Scientist: The target is a DUF1488 domain-containing protein from Paraburkholderia, possibly just one domain of it. Its site spans helices, strands and a loop, and the binder is a helical minibinder of 86 residues.

Target sequence: MLFSLMLGFPGQGGDMTRNTVWSVLDESMSMAIKFKLEVDGVVHDAKISYEALRDHFGADDAAGSEEAAFYANADRIRDVAAAKVVRGERDPITMRSRDF

Starting binder: MPEFIRRLVEEVREEVRKGGPSRAIQRLIDEEIREYVKYLEVADAFKERIERSGEGGEEEKEEVERLMRRLVRSLIRTVAALLSLN

Structure prediction before any mutation:
Amino acid sequence: MLFSLMLGFPGQGGDMTRNTVWSVLDESMSMAIKFKLEVDGVVHDAKISYEALRDHFGADDAAGSEEAAFYANADRIRDVAAAKVVRGERDPITMRSRDF
Amino acid sequence: MPEFIRRLVEEVREEVRKGGPSRAIQRLIDEEIREYVKYLEVADAFKERIERSGEGGEEEKEEVERLMRRLVRSLIRTVAALLSLN
């Protein structure tokens, strides 16, 4: 019942793009959002700083703003993380403001 | 394991069954469920500690409850995302 209701909230039926990320966790203690992505059949751990979300994706100090900015820009964030993987960077794939 | 977590996992596994994931996707989903359950159990234990202390802590309790709701939402989104890779 609870799970079914959560699947029915405003995000249901939206585009599930080929740039899927998952395990999205907003870690305010480390001022970053962690997530996972797949590149060439391999699962990678990644994170993006609050600074990057604020500088490039419109996040502010409002509660939940960083998470909202992340989801609104997940395709671009995933693409940057994937490029870092291809360049041979090791997990966790870490994105800062300079990466955008 | 607290009852609400057991019910959540039961509901999530039913949705996963309906989705018919490949073996590889099923393994990823199982790993994520296990990880989120660990986070939820820690948060619930912290909430219980606040309640047992008796004095104050209402703001802390509310913060933990918000964290727990975010964890549930993130789990649901994670399962949906992994099923879409199937």
């Amino acid at each position: 019942m609870l799970f079914s209701l959560m699947l029915g909230f405003p995000g249901q039926g939206g585009d599930m793009t080929r740039n899927t990320v998952w395990s999205v966790l907003d870690e305010s203690m480390s001022m970053a959002i962690k997530f996972k992505l797949e590149v060439d059949g391999v699962v990678h751990d990644a994170k993006i700083s609050y600074e990057a979300l604020r500088d490039h994706f419109g996040a502010d100090d409002a509660a939940g703003s960083e998470e909202a900015a992340f989801y609104a820009n997940a395709d671009r964030i995933r693409d940057v993380a994937a490029a870092k993987v291809v360049r041979g960077e090791r997990d966790p794939i870490t994105m800062r403001s300079r990466d955008f | 394991m607290p009852e609400f977590i057991r019910r959540l996992v039961e509901e999530v596994r039913e949705e996963v069954r309906k989705g018919g994931p490949s073996r590889a996707i099923q393994r990823l989903i199982d790993e994520e469920i296990r990880e989120y359950v660990k986070y939820l159990e820690v948060a619930d234990a912290f909430k219980e500690r606040i309640e047992r202390s008796g004095e104050g802590g209402e703001e802390e309790k509310e913060e933990v409850e918000r964290l727990m709701r975010r964890l549930v939402r993130s789990l649901i989104r994670t399962v949906a995302a992994l099923l879409s890779l199937n």

Colleague: All the structures and binding outcomes here are computed predictions, with nothing measured in an assay. Each mutant of the binder is compared with the baseline, the best design so far.

Scientist: So if I introduce Leu67Tyr, Arg70Lys and Leu85Glu, does predicted binding go down?

Colleague: No, it goes up, and this becomes the baseline. Arg70 only grazed target Asp26, whereas Lys70 hydrogen-bonds to its backbone. Position 85 trades target Trp22 for Thr20, and position 67 has no lasting contact either way. The binder also shifts, so no single mutation can take the credit.

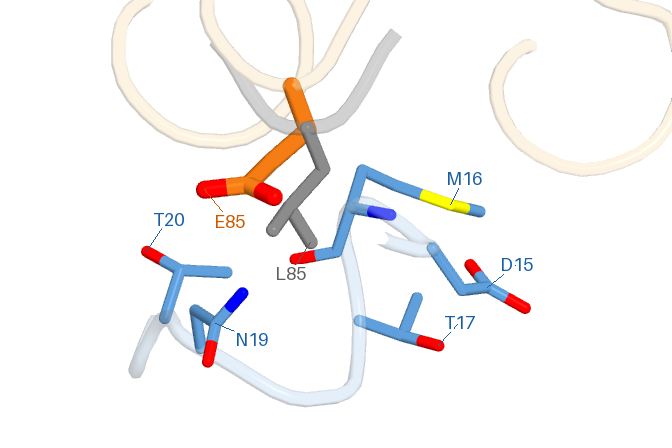
Leu85Glu near target Met16 and Thr20, with the old binder overlaid on the new pose; close-ups show old side chains gray, new ones orange and target residues blue. Here and below, any dashes link polar atoms that lie close in one sampled model; the discussion ignores those that don't recur across predictions.

Scientist: Should I expect Lys70Ile, Arg77Lys and Glu85Lys to boost binding?

Colleague: No, expect a decline. Ile70's hydrocarbon side chain loses the hydrogen bond to target Asp26, and Lys85 only brushes target Thr20 as the pose moves. Lys77 keeps arginine's salt bridge to target Glu67, so the other mutations seem likelier causes.

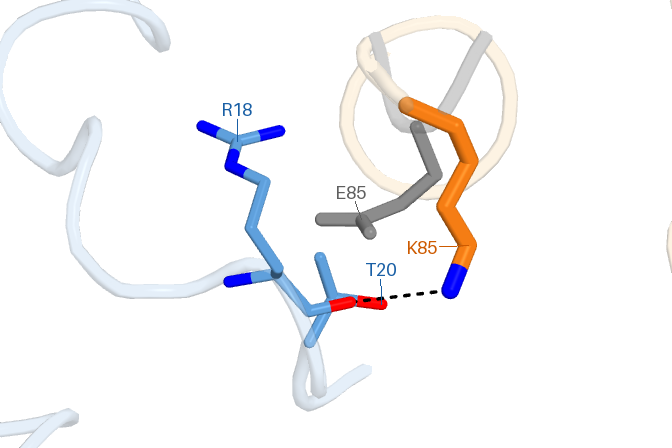
Glu85Lys near target Arg18 and Thr20, with the old binder overlaid on the new pose.

Scientist: What happens to predicted affinity with Ala24Arg and Glu85Met?

Colleague: It rises, and this is the new baseline. In the second helix, Arg24 reaches target Glu38 for a salt bridge that alanine could not make. In the third, the flexible, nonpolar Met85 keeps target Thr20 and adds Trp22. Either could help, as could the shifted pose, which brings binder Glu15 against target Phe3 and lets binder Tyr36 hydrogen-bond to target Ser23.

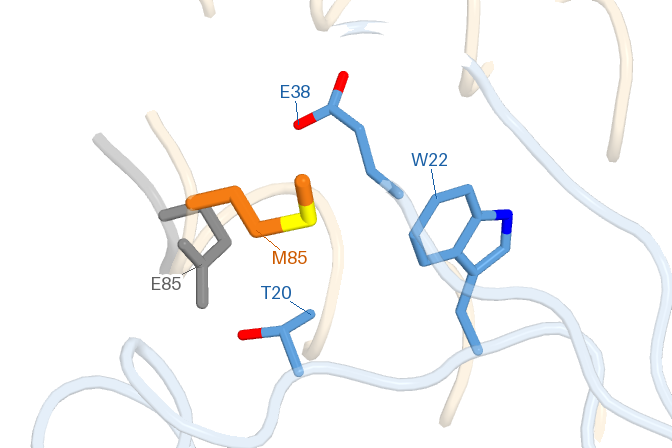
Glu85Met with target Thr20, Trp22 and Glu38, the old binder overlaid on the new pose.

Scientist: If I introduce Ile76Gln, Ala80Tyr and Met85Asn, does predicted binding drop?

Colleague: Yes, sharply. Gln76 gives up isoleucine's contact with target Leu2 and Leu5, and Tyr80 finds no stable partner. Asn85 meets target Met16 and hydrogen-bonds to Thr20, but leaves Trp22. The pose shifts, and the lost nonpolar contact may outweigh those gains.

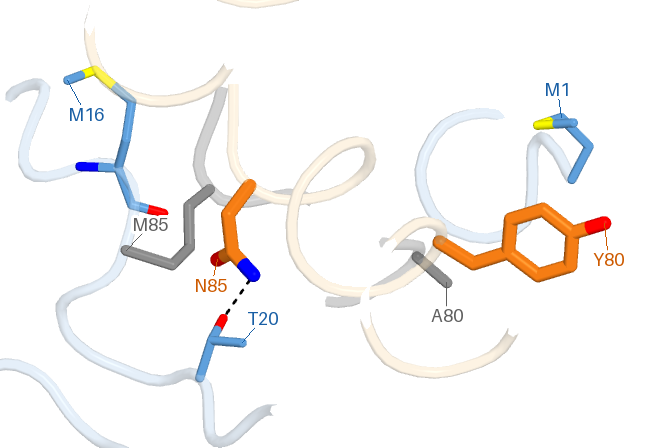
Met85Asn and Ala80Tyr near target Met1, Met16 and Thr20, with the old binder overlaid on the new pose.

Scientist: Should I expect a boost from Lys38Glu and Thr78Ser?

Colleague: No, expect little change, so the baseline stays. Binder position 38 is away from the contacts. Ser78 lacks threonine's methyl and its packing against target Trp22 and Ser23, but keeps the hydrogen bond to the Ser23 backbone. The hydroxyl may be what counts.

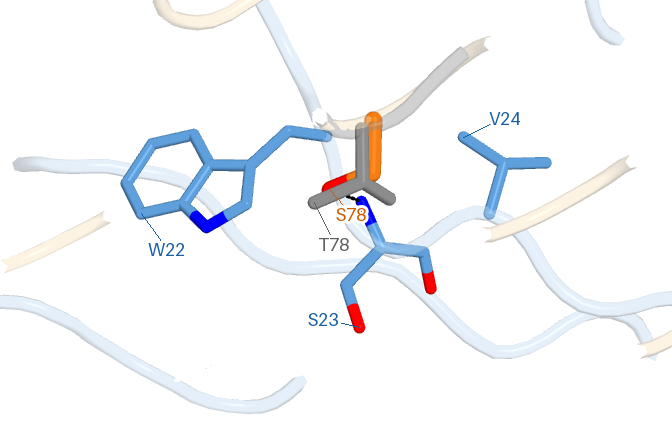
Thr78Ser beside target Trp22, Ser23 and Val24.

Scientist: What happens to predicted affinity with Lys70Glu, Ile76Val and Leu82Glu?

Colleague: It falls steeply, and the binder can no longer be placed reliably. In the baseline, Lys70 meets target Asp26, Ile76 meets target Leu2 and Leu5, and Leu82 rests against target Trp22. Acids facing an aspartate and an aromatic ring could both be costly, but that is inference.

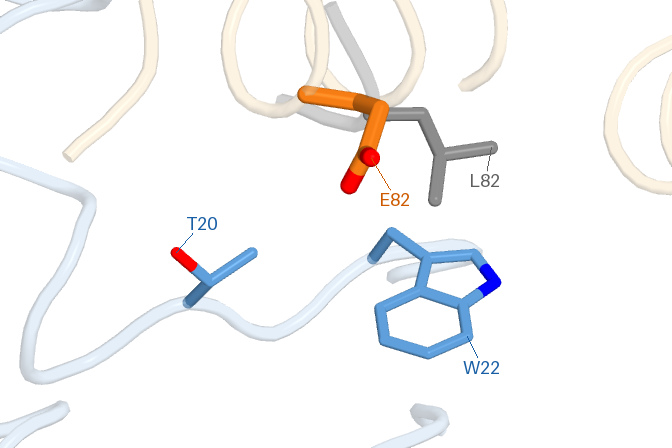
Leu82Glu near target Thr20 and Trp22, with the mutant overlaid on the baseline pose.

Scientist: So with Lys70Gln, Arg73Lys and Ser84Gln, does predicted binding go down?

Colleague: No, it holds steady. Gln70 preserves the hydrogen bond to target Asp26's backbone, suggesting that a donor there can be neutral. Lys73 loses arginine's salt bridge to target Glu67, while binder Arg77 gains a hydrogen bond to target Tyr71. Position 84 loses only glancing contacts.

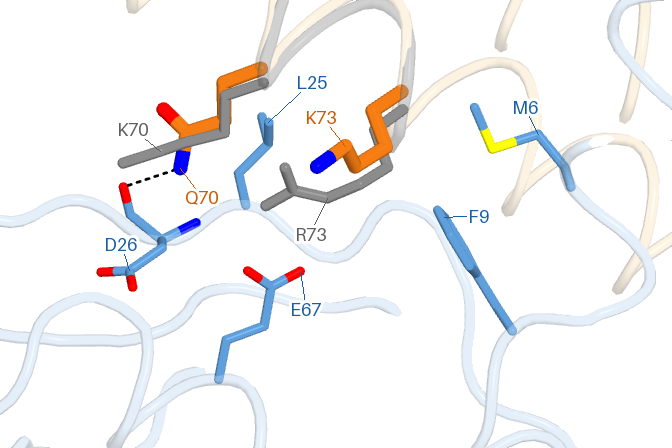
Lys70Gln and Arg73Lys with target Leu25, Asp26 and Glu67.

Scientist: Should I expect Arg17Glu and Ala43Ser to boost binding?

Colleague: No, expect much the same. Neither position, in the first and second helices respectively, holds onto the target before or after. Binder Tyr36 loses its hydrogen bond to target Ser23, so that bond looks dispensable.

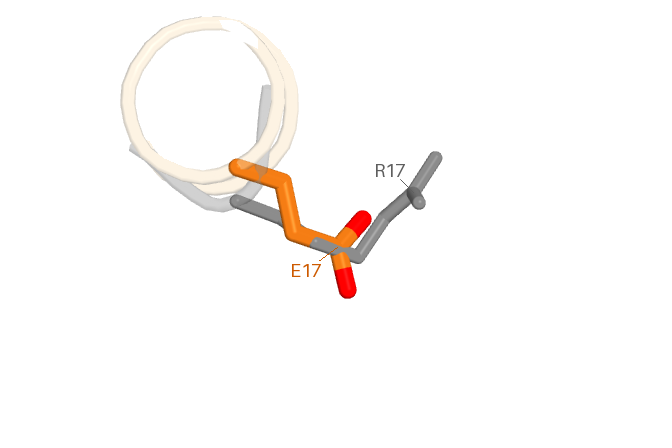
Arg17Glu, with no target residue near enough to draw.

Scientist: What happens to predicted affinity with Ile76Tyr and Arg77Leu?

Colleague: It stays about level. Tyr76 lets go of target Leu2 and Leu5. Leu77 loses the salt bridge to target Glu67 and contact with Phe9, but lies against target Leu7 and Tyr71. That nonpolar contact may compensate, and Ile76's packing is evidently not essential in this combination.

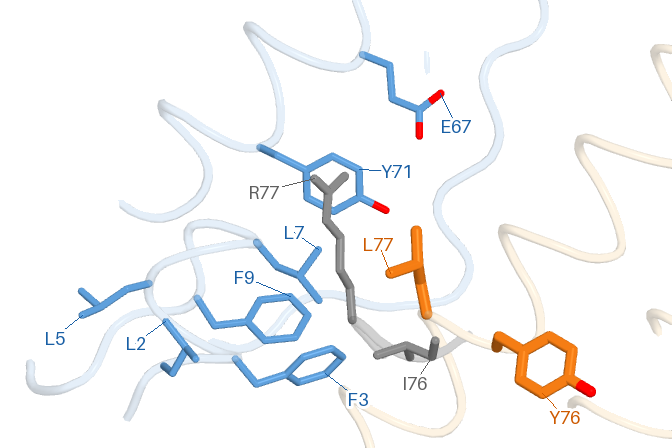
Arg77Leu and Ile76Tyr among target Leu2, Leu5, Leu7, Glu67 and Tyr71.

Scientist: If I introduce Glu11Asp, Arg77Glu and Ser84Asn, does predicted binding go down?

Colleague: Yes, a long way. Glu77 hydrogen-bonds to target Tyr71 but puts a negative charge beside target Glu67. Since the leucine mutant manages without that salt bridge, repulsion is a plausible cause. The shorter Asp11 also loses target Leu2, and Asn84 has no persistent contact.

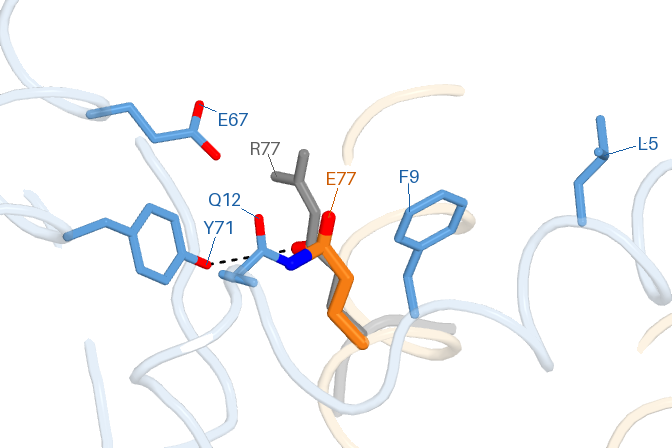
Arg77Glu near target Phe9, Glu67 and Tyr71.

Scientist: Should I expect Glu32Pro, Val72Leu and Ile76Val to improve binding?

Colleague: No, expect a large decline. Glu32 hydrogen-bonds to target Trp22 and Ser23 and pairs with Lys36. Pro32 merely skims Ser23 and may distort the second helix, and binder Glu35 loses its bridge to target Lys36 too. Val76 swaps the target's Leu2 and Leu5 for Met6, while position 72 stays out of contact.

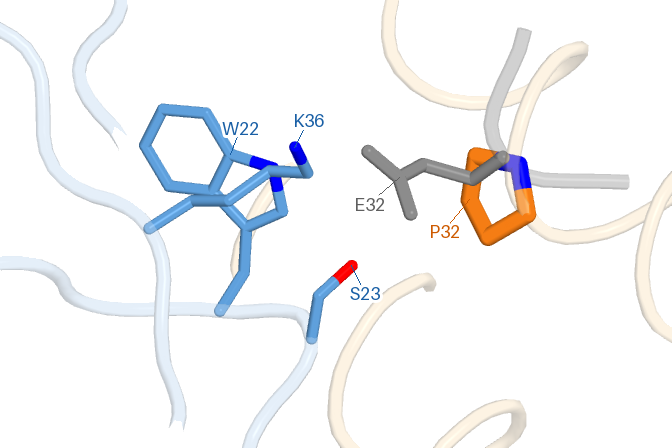
Glu32Pro beside target Trp22, Ser23 and Lys36.

Scientist: What happens to predicted affinity with Lys18Gln and Leu82Asp?

Colleague: It plunges, leaving no trustworthy binding arrangement. Lys18 has no regular partner in the baseline, so suspicion falls on replacing the leucine against target Trp22. Both mutants with an acid at 82 fare badly, suggesting that the ring favors a nonpolar neighbor.

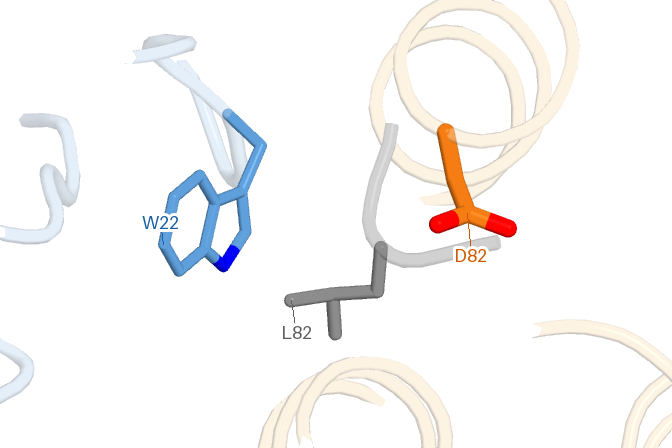
Leu82Asp beside target Trp22.

Scientist: So if I introduce Tyr36Leu and Ser74Trp, does predicted binding drop?

Colleague: Yes, heavily, and the docking becomes uncertain. Leucine cannot make Tyr36's hydrogen bond to target Ser23, though that bond seemed dispensable earlier. Ser74 hydrogen-bonds to the backbone of target Val24, and tryptophan may be too bulky for so close an approach.

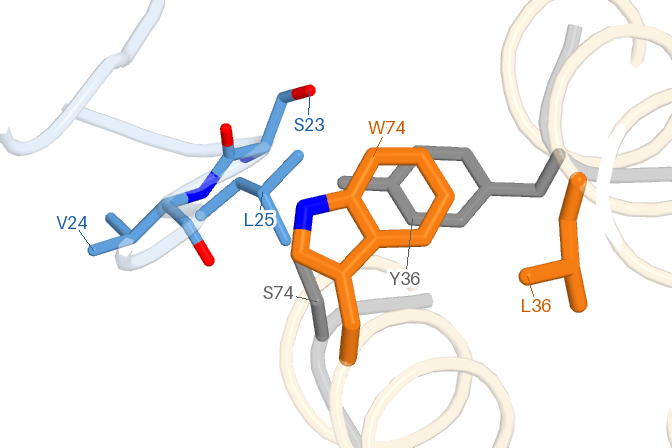
Ser74Trp and Tyr36Leu with target Ser23, Val24 and Leu25.

Scientist: Should I expect a boost from Ser74His and Thr78Asn?

Colleague: No, expect a steep decline, with no dependable placement. The original hydroxyls sit a turn apart on the third helix and bond to the backbone of target Val24 and Ser23. Histidine and asparagine can hydrogen-bond too, but their size and shape probably fit poorly.

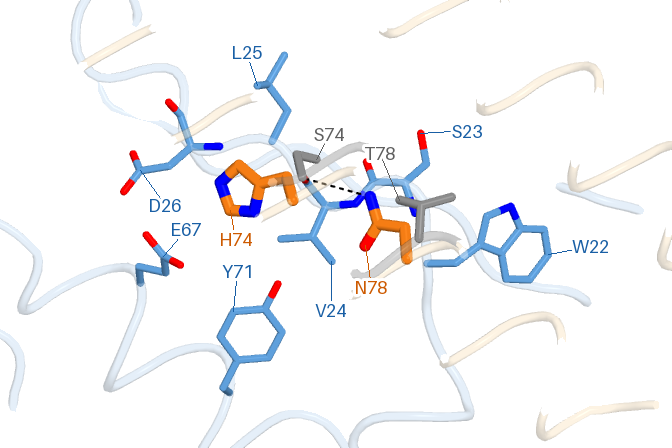
Ser74His and Thr78Asn along target Trp22, Ser23, Val24 and Leu25.

Scientist: What happens to predicted affinity with Glu15Tyr, Glu32Gln and Glu35Arg?

Colleague: It falls greatly, and the complex is unresolved. Both acids that paired with target Lys36 are gone, and Arg35 would bring a like charge near it. Replacing Glu15, which lies against target Leu2 and Phe3, could contribute as well.

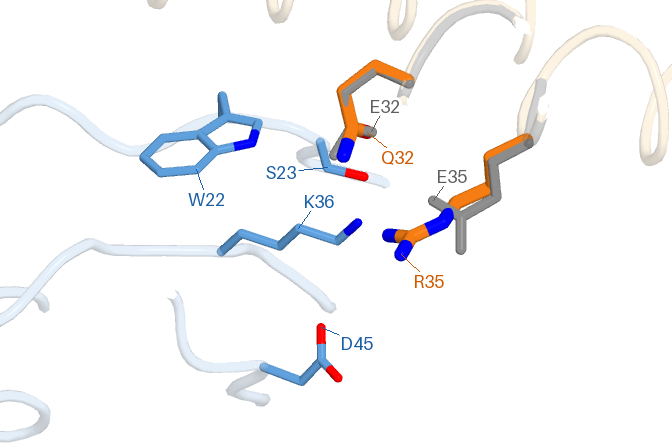
Glu32Gln and Glu35Arg near target Trp22, Ser23 and Lys36, with the mutant overlaid on the baseline pose.

Scientist: With Ser74Lys and Ile76Leu, does predicted binding go down?

Colleague: Yes, substantially. Lys74 keeps the hydrogen bond to target Val24, and adds contact with Leu25 and a salt bridge to Glu67. But binder Lys70 loses its bond to target Asp26, binder Leu71 leaves target Leu25, and Leu76 hardly reaches target Leu5. A long side chain at 74 may win contacts at its neighbors' expense.

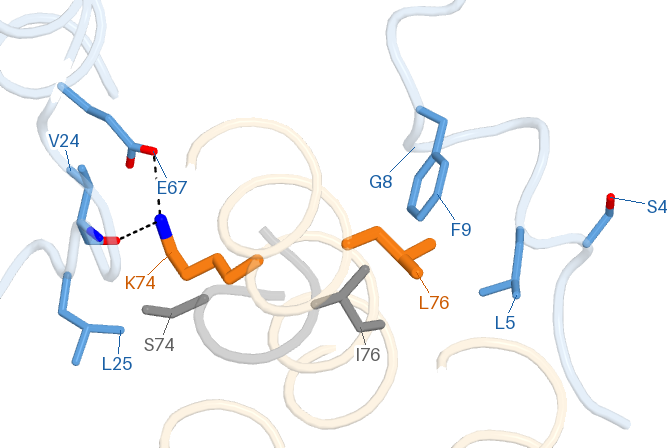
Ser74Lys and Ile76Leu with target Leu5, Val24, Leu25 and Glu67.

Scientist: Should I expect Glu15Pro, Glu32Tyr and Tyr36Lys to boost binding?

Colleague: No, expect a large loss, with the binder's position in doubt. Tyr32 cannot form glutamate's salt bridge to target Lys36, and the binder's new lysine adds positive charge in that region. Proline could also disrupt the first helix where it meets target Leu2 and Phe3. These effects cannot be separated.

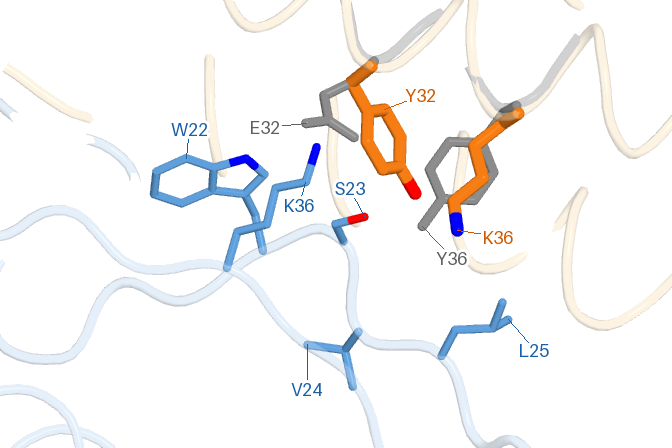
Glu32Tyr and Tyr36Lys near target Trp22, Ser23 and Lys36, with the mutant overlaid on the baseline pose.

Scientist: What happens to predicted affinity with Tyr67Arg, Thr78Tyr and Ser84Asn?

Colleague: It falls markedly, and no credible arrangement emerges. Binder Tyr67 and Ser84 have only light contacts in the baseline, whereas Thr78 nestles against target Trp22 and Ser23. Crowding by tyrosine would fit the pattern at 78, where serine is tolerated and both mutants with larger residues fare badly.

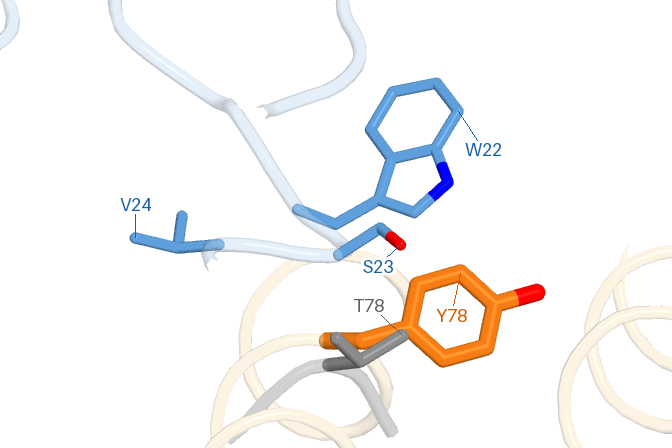
Thr78Tyr near target Trp22, Ser23 and Val24, with the mutant overlaid on the baseline pose.

Scientist: Which design comes out best overall?

Colleague: The one carrying Ala24Arg, Leu67Tyr, Arg70Lys and Leu85Met, the last reached by way of glutamate. It is predicted to bind far better than the start, with a confidently modelled interface.

Final binder: MPEFIRRLVEEVREEVRKGGPSRRIQRLIDEEIREYVKYLEVADAFKERIERSGEGGEEEKEEVERYMRKLVRSLIRTVAALLSMN

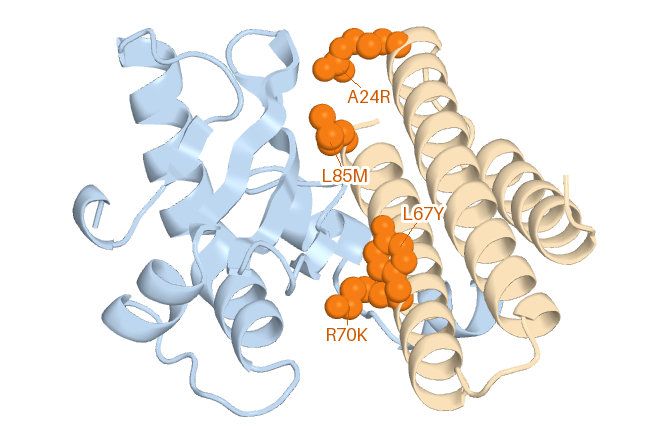
The whole final complex, with the target pale blue, the binder pale orange and side chains that differ from the start as orange spheres.

Scientist: So what does this target want from a binder?

Colleague: The predictions favor a close fit along the target's Trp22 to Asp26. That means small hydroxyl side chains at binder positions 74 and 78, a hydrogen-bond donor such as lysine or glutamine at 70, and nonpolar Leu82 and Met85 against target Trp22. Around that core, they favor binder Glu32 and Glu35 facing target Lys36, Arg24 facing target Glu38, and arginine or possibly leucine at 77 near target Tyr71. Binder Glu11, Glu15 and Ile76 cover the target's N-terminal helix.

They disfavor bulk at 74 and 78, acids at 77 and 82, losing the acid at 32, and prolines within the contacting helices. Since every mutant combines several mutations, each of these preferences remains an inference.